# Substitutions at the interface of an antibody Fv with the 10 kDa chaperonin

The target is the 10 kDa chaperonin: MKFYKIIPLLDRVIIKPILKKKKSLIITSETNTKSFKGQVLAVGKGKNNYKMTLKIGDIVLYGKYSGTKIRINNKKYLIMHESDVYAILK

The starting Fv, numbered sequentially along each chain, is: VH: QVQLVQSGAEVKKPGASVKVSCKASGYTFTDYNINWMRQAPGQGLEWMGWIFTYNGKATYADKFQGRVTFTLDTSISTAYMELSRLRSDDTAVYYCARDFDPFGGGDIYDIWGQGTLVTVSS VL: DVVMTQSPLSLPVTLGQPASISCRSSQSLLNGFGDSDLHWYLQKPGQSPQLLIYEVSNRASGVPDRFSGSGSGTDFTLKISRVEAEDVGVYYCMQSAYPERTFGQGTKLEIK

Predicted structure:
């Protein structure tokens, strides 16, 4: 295993997908669902005149086809622009 | 060498609080998140939650929400776990572990502390 | 919470023989990437747990190649091709696919 210190540039965020709790017997990633849950793991500094809203640790909803899959140490994550994230769950 | 060293064993009465420390050495503390687990005598492992060492944001397992607090002192590379309103079934060995995953959500606990026995008895 | 069920709970093995430990989750761990967030830990007697396998089949640094993991979705297996004395301890599977991370109850491997 290698450590990589990876910092998203501009308005990008890194998201780990999260599966739905036990009450749902259907795994979101394998169903007809149009949105998925994820946790924000890293946040870029933003663009000129654009302040990031997302914070590390936020639980979010994002689209099924949002972002690009990246693989670090045989684990996959999503990288996407903040604008591709639908909502923060509180 | 990379290691996590925890504070010593504690004996507490029901209703008290305990604060366990976890000091990191041999690596950059804020590059890796810290997870907390416990293991009751003769039982398996139980996840309690984690803290982002970069910004101090903590996530708690539902079972412990409202009773546990994770904190940091980054100036001495130390994480803390405080559990309040102790009861006899909180008797366990408490572990800290670093998450090797570069973003902290991979749950790849590559280094563990030696454990801290907390005994709660009347 | 997602329940992780290991079998057997006790596994006596003759040195040099293979061993196999099963872990089953109450809900699928398969995510949209084709990964199952399932990991294996070993707790040797008197020691803290140590990482063996992450993401089903990837050996952690320093783990011998006689350890292998497989499975997907709900059913996972840890295999040891030839058991050595240093392999004694309690093996735990752990899922991190759901917000509440959960461990299996453990499988105690002993030399008979």
């Amino acid at each position: 295993m290698k450590f990589y210190k990876i910092i998203p540039l501009l308005d990008r965020v890194i998201i780990k997908p999260i599966l739905k709790k036990k009450k749902s017997l259907i795994i979101t990633s394998e169903t007809n669902t149009k949105s998925f849950k994820g946790q924000v793991l890293a946040v870029g500094k933003g663009k000129n005149n654009y302040k990031m809203t997302l914070k590390i640790g936020d639980i979010v909803l994002y689209g099924k086809y949002s972002g690009t899959k990246i693989r670090i140490n045989n684990k996959k994550y999503l990288i996407m622009h903040e604008s591709d994230v639908y909502a923060i769950l509180k | 060498q990379v290691q996590l060293v925890q504070s010593g064993a504690e004996v507490k009465k029901p209703g008290a609080s305990v604060k366990v420390s976890c000091k990191a050495s041999g690596y950059t503390f804020t590059d890796y998140n810290i997870n907390w687990m416990r293991q009751a005598p003769g039982q398996g492992l139980e996840w309690m939650g984690w803290i982002f060492t970069y910004n101090g944001k903590a996530t708690y397992a539902d079972k412990f929400q409202g009773r546990v607090t994770f904190t940091l002192d980054t100036s001495i590379s130390t994480a803390y776990m405080e559990l309040s309103r102790l009861r006899s079934d909180d008797t366990a060995v408490y572990y800290c572990a670093r998450d090797f995953d570069p973003f902290g959500g991979g749950d790849i606990y590559d280094i563990w502390g030696q454990g801290t026995l907390v005994t709660v008895s009347s | 919470d997602v329940v992780m069920t290991q079998s057997p709970l006790s596994l006596p093995v003759t040195l040099g023989q293979p061993a196999s430990i099963s872990c089953r989750s109450s809900q699928s761990l398969l995510n949209g990437f084709g990964d199952s967030d399932l990991h294996w830990y070993l707790q040797k007697p008197g020691q803290s747990p140590q990482l063996l396998i992450y993401e089903v089949s990837n050996r952690a640094s320093g783990v011998p190649d006689r350890f292998s993991g497989s499975g997907s979705g709900t059913d996972f297996t840890l295999k040891i091709s030839r058991v050595e004395a240093e392999d004694v301890g309690v093996y735990y599977c752990m899922q991190s696919a759901y917000p509440e991370r959960t461990f299996g109850q453990g499988t105690k491997l002993e030399i008979k």

All structures and outcomes here are computed, with each variant judged by its predicted interface and not by experiment.

## The VL loops and the target's amino terminus

The first trial changes VH Tyr32 to Val and VL Asp37 to Glu, and it scores level with the starting design. Valine still rests against target Phe3, and the longer glutamate keeps the salt bridge to target Lys75, so both replacements appear to do the same work as the originals. The starting sequence remains the working design.

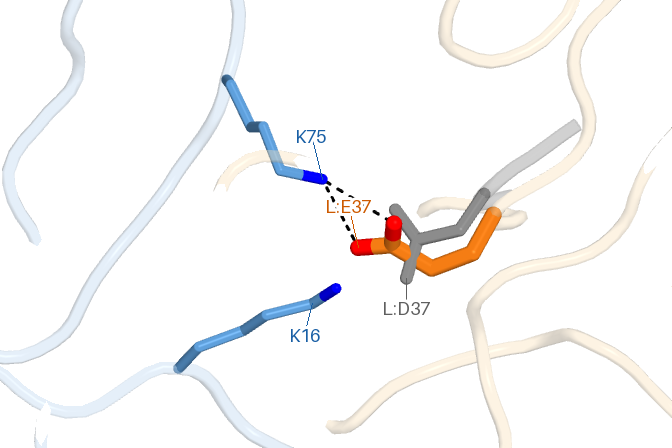
VL Asp37 to Glu near target Lys16 and Lys75, with the old side chain gray, the new one orange and target residues blue. Dashes in these pictures mark polar contacts in a single prediction; the text follows the consensus of the predictions, so the two can differ.

Substituting VL Leu30 to Trp and VL Phe33 to Leu is predicted to be tolerated, without gain. Position 30 only grazes target Leu19 in either form. VL Leu33 retains the ring's contacts with target Pro17, Lys69, Lys76, Tyr77 and Leu78 and adds a backbone hydrogen bond to Lys76, suggesting that this patch accepts an aliphatic side chain too.

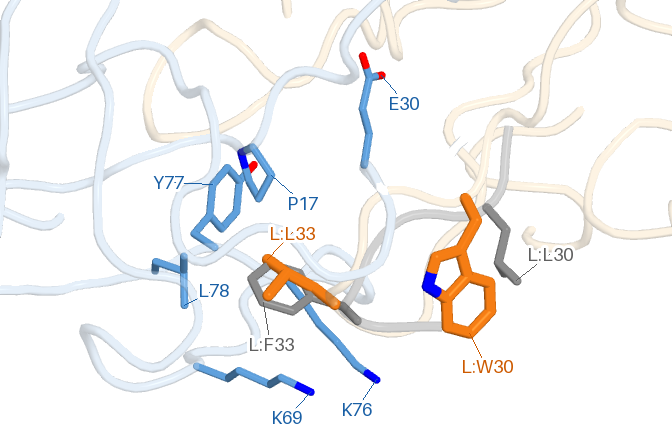
VL Phe33 to Leu and Leu30 to Trp, with target Pro17, Glu30, Lys69, Lys76, Tyr77 and Leu78.

VL Tyr54 to Trp with VL Ser61 to Arg leaves the ranking unchanged. Both positions lose touch with target Met1, and the tryptophan lies against target Asn74 and Lys75 instead. The new packing may offset the losses, which include the salt bridge from VL Asp37 to target Lys75.

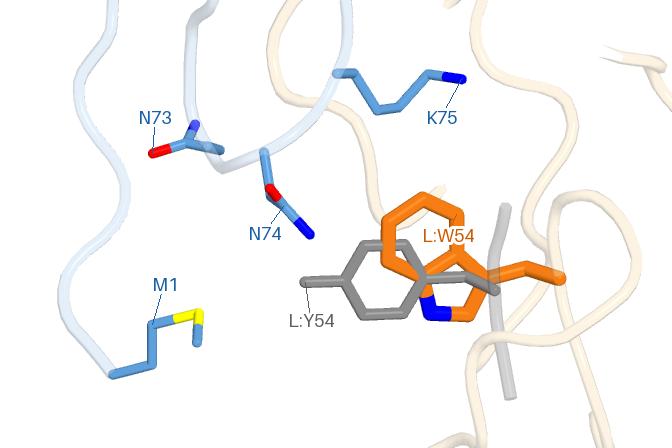
VL Tyr54 to Trp, with target Met1, Asn73, Asn74 and Lys75.

The pairing of VL Ser28 to Tyr and VL Ser61 to Met also scores about the same. Tyrosine reaches target Ile27, while methionine replaces a hydrogen bond to the backbone of target Met1 with packing against that residue. The extra nonpolar contact brings no evident benefit.

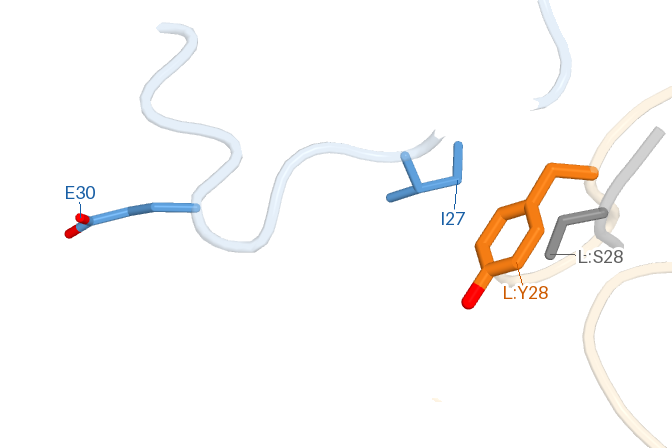
VL Ser28 to Tyr, with target Ile27 and Glu30.

Next, VH Phe100 to Pro and VL Asn58 to Lys are together predicted to be neutral. Proline gives up the packing against target Met1 and Phe3. Lysine hydrogen-bonds to the backbone of target Asn74 but approaches the like charge of target Arg71. The contacts do not explain why this costs so little. None of the substitutions so far is carried forward.

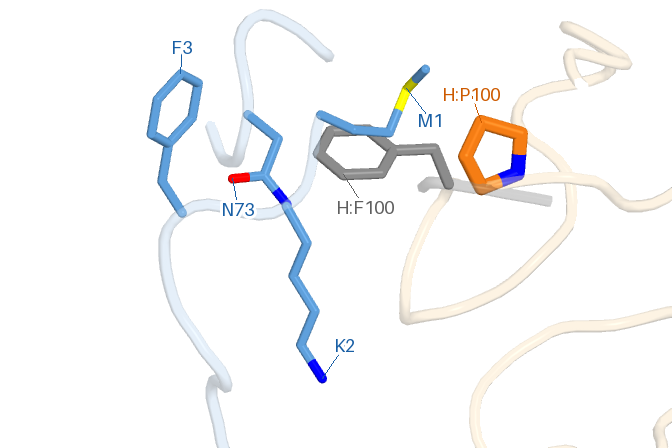
VH Phe100 to Pro, with target Met1, Lys2, Phe3 and Asn73.

## CDR-L3, CDR-H2 and their neighbours

With VL Ala60 to Gly and VL Pro99 to Leu, the Fv scores far above the working design. Position 60 has no stable target contact before or after. Position 99 trades packing against target Ile18 for glancing contacts with Ile18, Gln39 and Ile59, and VL Asp1 gains a salt bridge to target Lys21. These changes hardly explain so large a gain. Removing proline may let CDR-L3 settle differently, but neither substitution is tested alone. Both enter the working design.

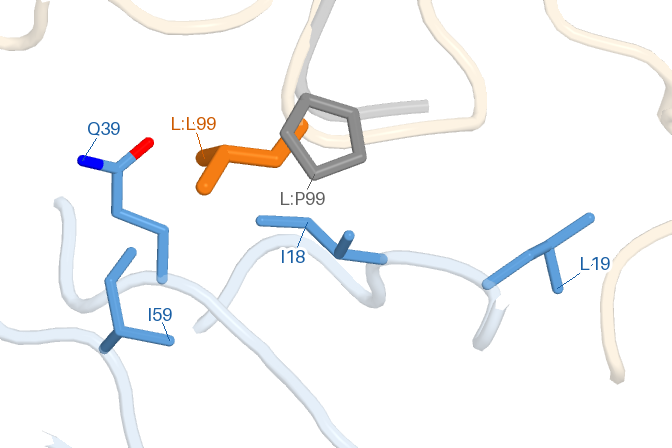
VL Pro99 to Leu, with target Ile18, Leu19, Gln39 and Ile59.

On this background, VH Phe52 to Trp and VL Gly32 to Asp make no appreciable difference and are not kept. Tryptophan preserves contacts with target Gln39, Ile56 and Gly57 but not Leu41, and VH Asn55 loses its hydrogen bond to target Ile56. The aspartate meets target Phe36, perhaps compensating.

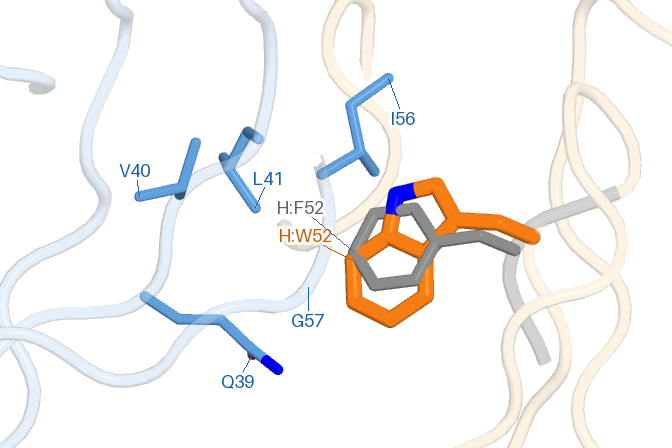
VH Phe52 to Trp, with target Gln39, Val40, Leu41, Ile56 and Gly57.

VH Gly106 to Ser combined with VL Ser96 to Asn is predicted to be damaging. The original residues make backbone hydrogen bonds to target Lys75 and Lys16, respectively, and both bonds give way to marginal contact. Larger side chains may keep the loops from approaching these lysines closely.

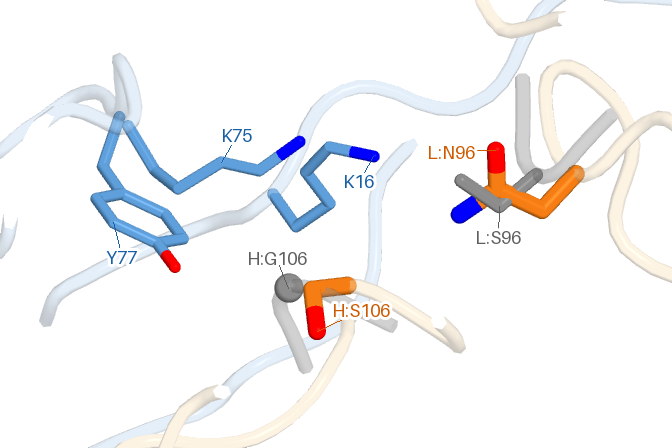
VH Gly106 to Ser and VL Ser96 to Asn, with target Lys16, Lys75 and Tyr77.

A trial of VH Tyr109 to Phe and VL Asn58 to Lys scores on a par with the working design, which stays as it is. Neither ring at VH position 109 engages the target steadily. The lysine again bonds to the backbone of target Asn74 without asparagine's packing, and this second neutral result suggests a permissive position.

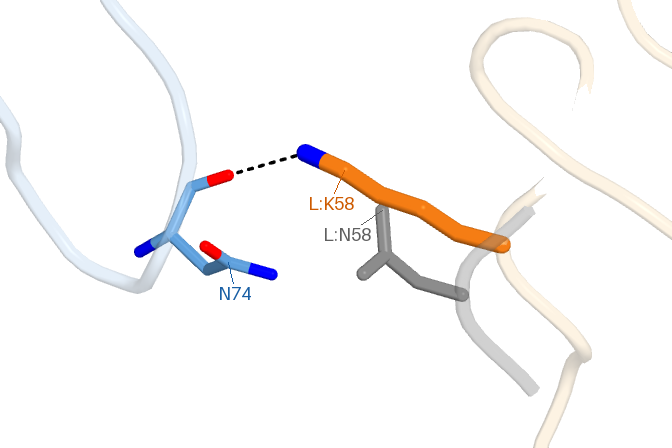
VL Asn58 to Lys, with target Asn74.

Changing VH Asn55 to Asp and VL Ser96 to Gly puts the variant far below the working design. Glycine keeps the backbone bond to target Lys16, whereas aspartate loses the bond to the backbone of target Ile56. A carboxylate cannot donate a hydrogen bond as an amide does, which may explain the fall, although added flexibility from glycine could also contribute.

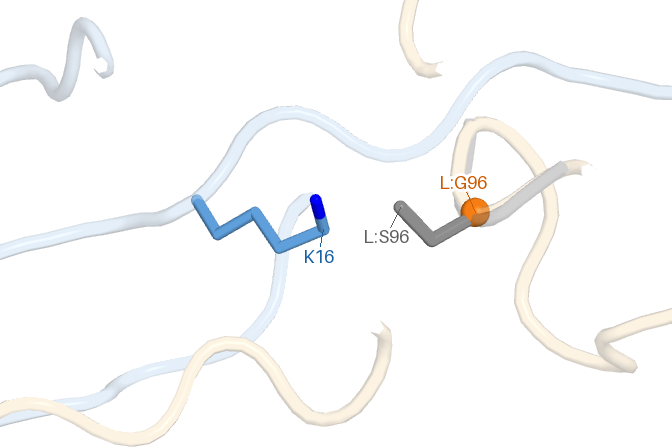
VL Ser96 to Gly, with target Lys16.

VH Gly106 to Asp with VL Tyr98 to Ser is predicted to be severely damaging. The complex cannot be modelled reliably, so the new contacts are unknown. In the working design, the glycine backbone bonds to target Lys75 and the tyrosine lies along target Leu19, Lys20 and Lys21. Crowding the first site or stripping the ring from the second could be responsible.

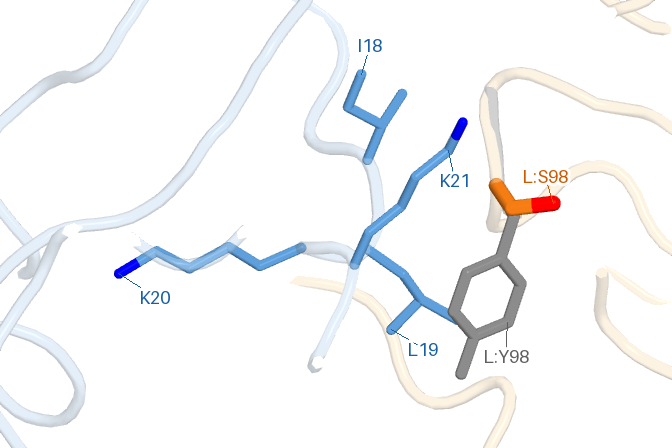
VL Tyr98 to Ser, with target Ile18, Leu19, Lys20 and Lys21.

The variant carrying VL His39 to Asn and VL Ser96 to Trp scores below the working design. Position 39 loses only a faint contact with target Lys75. Tryptophan lies against target Lys16 and Lys75, but the backbone bonds to Lys16 from VL position 96 and VH Gly105 both disappear. Bulk seems a poor exchange for these polar contacts.

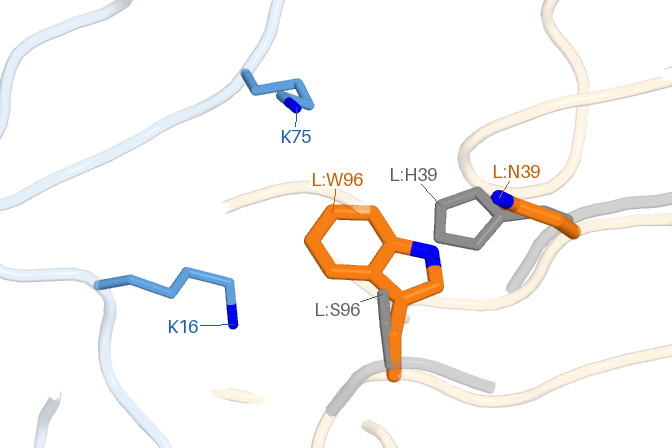
VL Ser96 to Trp and His39 to Asn, with target Lys16 and Lys75.

## CDR-H3 and CDR-L1

Together, VH Tyr32 to Ile and VH Phe103 to Tyr are predicted to be damaging. Isoleucine no longer reaches target Phe3. VH Phe103 sits among target Ile6, Ile14, Leu41, Ile70, Ile72 and Tyr77; tyrosine gains a bond to the Ile6 backbone and contacts with Lys5 and Ala42, but leaves Ile70 and Tyr77. Accommodating a hydroxyl may shift the ring within this largely hydrophobic site.

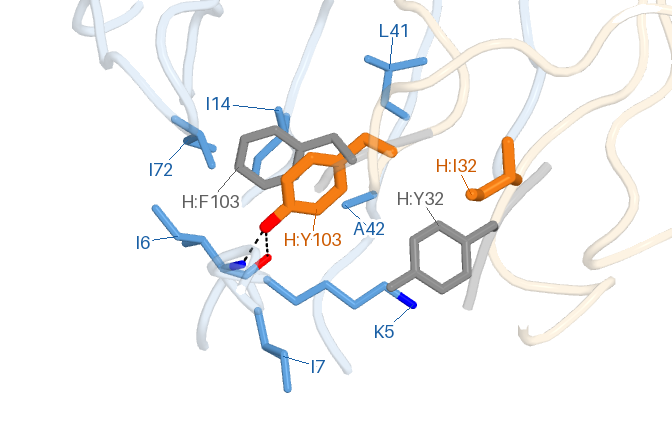
VH Phe103 to Tyr and Tyr32 to Ile, with target Lys5, Ile6, Ile14, Leu41, Ala42 and Ile72.

VH Gly105 to Gln and VH Asp107 to Glu jointly score far below the working design. Glutamine exchanges glycine's backbone bond to target Lys16 for packing and a hydrogen bond at target Leu41, while glutamate forms salt bridges to both target Lys16 and Lys75. However, VH Asp101, Pro102 and Phe103 each lose a packing contact, suggesting that the new interactions come at the expense of the loop's overall fit.

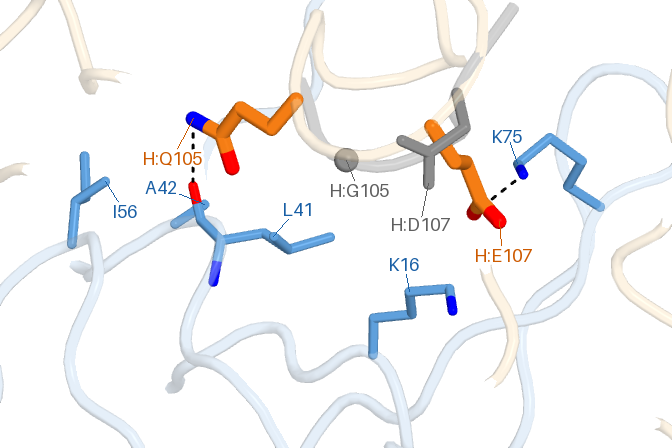
VH Gly105 to Gln and Asp107 to Glu, with target Lys16, Leu41, Ala42, Ile56 and Lys75.

For VL Phe33 to Trp with VL Arg101 to Asp, the predicted damage is large. No dependable arrangement of the complex emerges. Tryptophan may be too big for the patch around target Pro17 and Leu78 that accepts phenylalanine or leucine. Alternatively, the arginine may support the binder's loops despite lying near the positive charge of target Lys16.

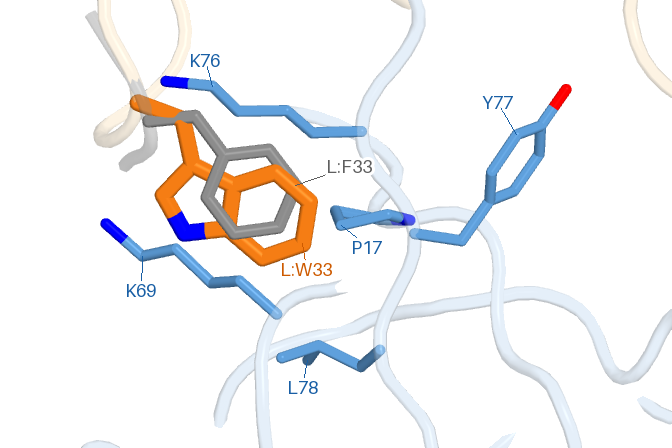
VL Phe33 to Trp, with target Pro17, Lys69, Lys76, Tyr77 and Leu78.

VH Asp101 to Tyr with VL Ala97 to Gly is predicted to be advantageous. Tyrosine gives up aspartate's contacts with target Tyr77 to lie against target Asn73 and Lys75, and VH Asp107 gains a salt bridge to that lysine. Glycine loses packing against target Leu19 but preserves the hydrogen bond between their backbones. An aromatic ring along the lysine's aliphatic stem is a plausible source of the gain, though its effect is not isolated. Both substitutions join the working design.

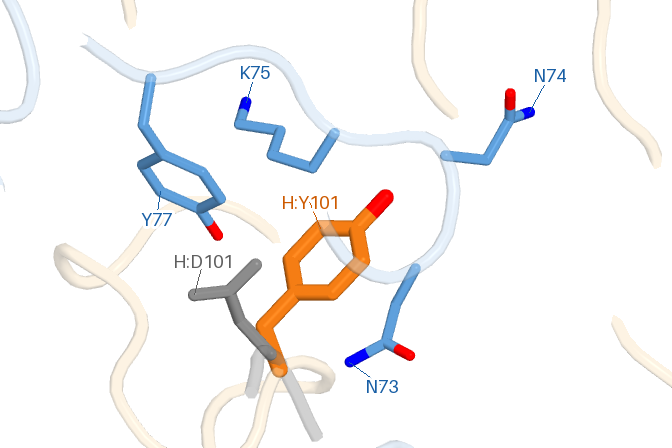
VH Asp101 to Tyr, with target Asn73, Asn74, Lys75 and Tyr77.

The combination of VH Tyr101 to Asp and VL Leu30 to Arg scores far below this working design. Aspartate recovers its hydrogen bond to target Tyr77 but forfeits the packing against Asn73 and Lys75, consistent with a preference for tyrosine. Arginine, like leucine, merely brushes target Leu19, although its charge may be unfavorable beside a lysine-rich target segment.

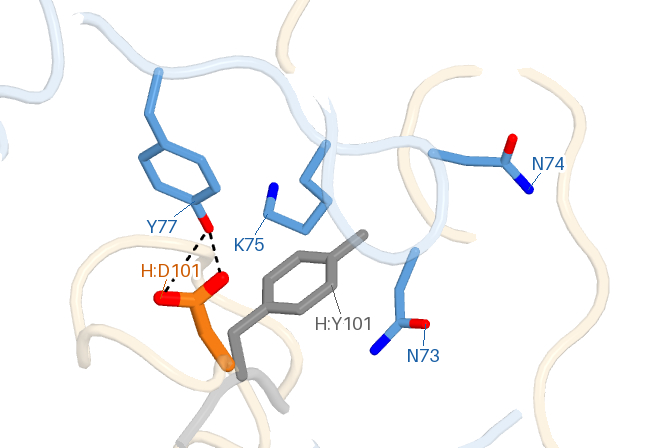
VH Tyr101 to Asp, with target Asn73, Asn74, Lys75 and Tyr77.

With VH Lys57 to Ala and VL Gly32 to Ile, the Fv scores above the working design. Alanine loses the salt bridge to target Asp58 and only skims target Ile56 and Gly57. Isoleucine nestles against target Pro17, Phe36 and Leu78, where glycine has no lasting contact. Covering this hydrophobic patch is the likelier source of the gain, but removing the lysine may also help. Both substitutions are kept.

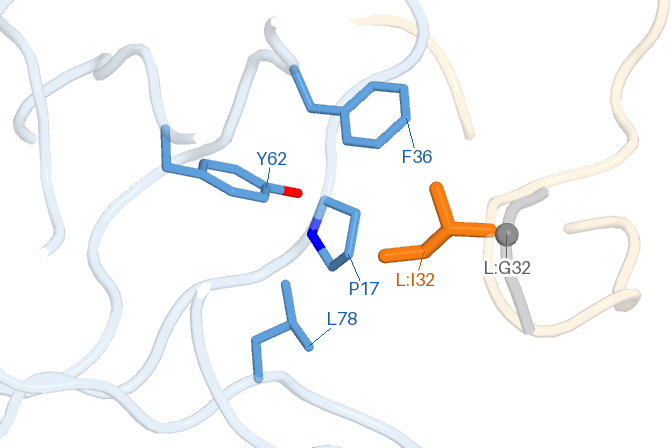
VL Gly32 to Ile, with target Pro17, Phe36, Tyr62 and Leu78.

## The interface as a whole

The best design carries VH Ala57 and Tyr101 together with VL Ile32, Gly60, Gly97 and Leu99. It scores far above the start, and its interface is predicted with confidence.

Its sequence is: VH: QVQLVQSGAEVKKPGASVKVSCKASGYTFTDYNINWMRQAPGQGLEWMGWIFTYNGAATYADKFQGRVTFTLDTSISTAYMELSRLRSDDTAVYYCARDFYPFGGGDIYDIWGQGTLVTVSS VL: DVVMTQSPLSLPVTLGQPASISCRSSQSLLNIFGDSDLHWYLQKPGQSPQLLIYEVSNRGSGVPDRFSGSGSGTDFTLKISRVEAEDVGVYYCMQSGYLERTFGQGTKLEIK

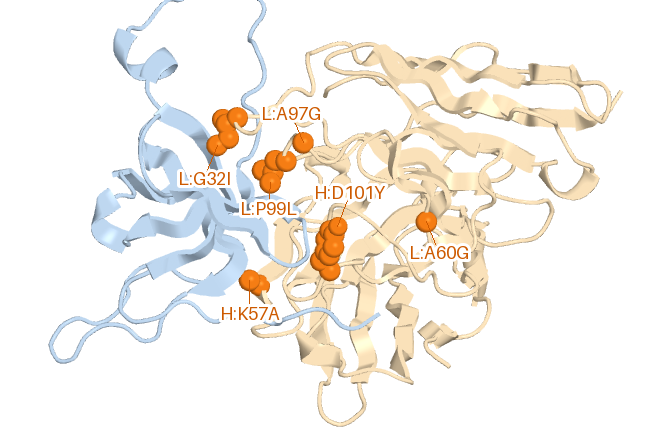
The final complex, with the target pale blue, the binder pale orange and side chains that differ from the start as orange spheres.

The predictions favor hydrophobic coverage of the target surface around Pro17, Phe36 and Leu78, supplied by VL Ile32 and by Phe or Leu at VL position 33. They also favor designs with tyrosine at VH position 101, against target Asn73 and Lys75, and leucine in place of proline at VL position 99, beside target Ile59. Further aromatic packing comes from VL Tyr98 along target Leu19 to Lys21, and from Phe or Trp at VH position 52 near target Ile56. Phenylalanine appears preferable to tyrosine at VH position 103, although in the final model it packs only against target Lys5.

The polar contacts centre on target Lys16 and Lys75, which are met by the carboxylates of VH Asp107, VL Asp37 and VL Glu55. Nearby, the predictions favor keeping the small residues VH Gly105, VH Gly106 and VL Ser96. They also favor retaining the hydrogen bond donor VH Asn55 at the backbone of target Ile56.

Because every substitution is tested in a pair, these preferences remain inferences. On that basis, the changes to avoid are enlarging those two glycines, replacing VL Ser96, removing the ring of VL Tyr98, and adding acidic residues simply because the target is rich in lysine.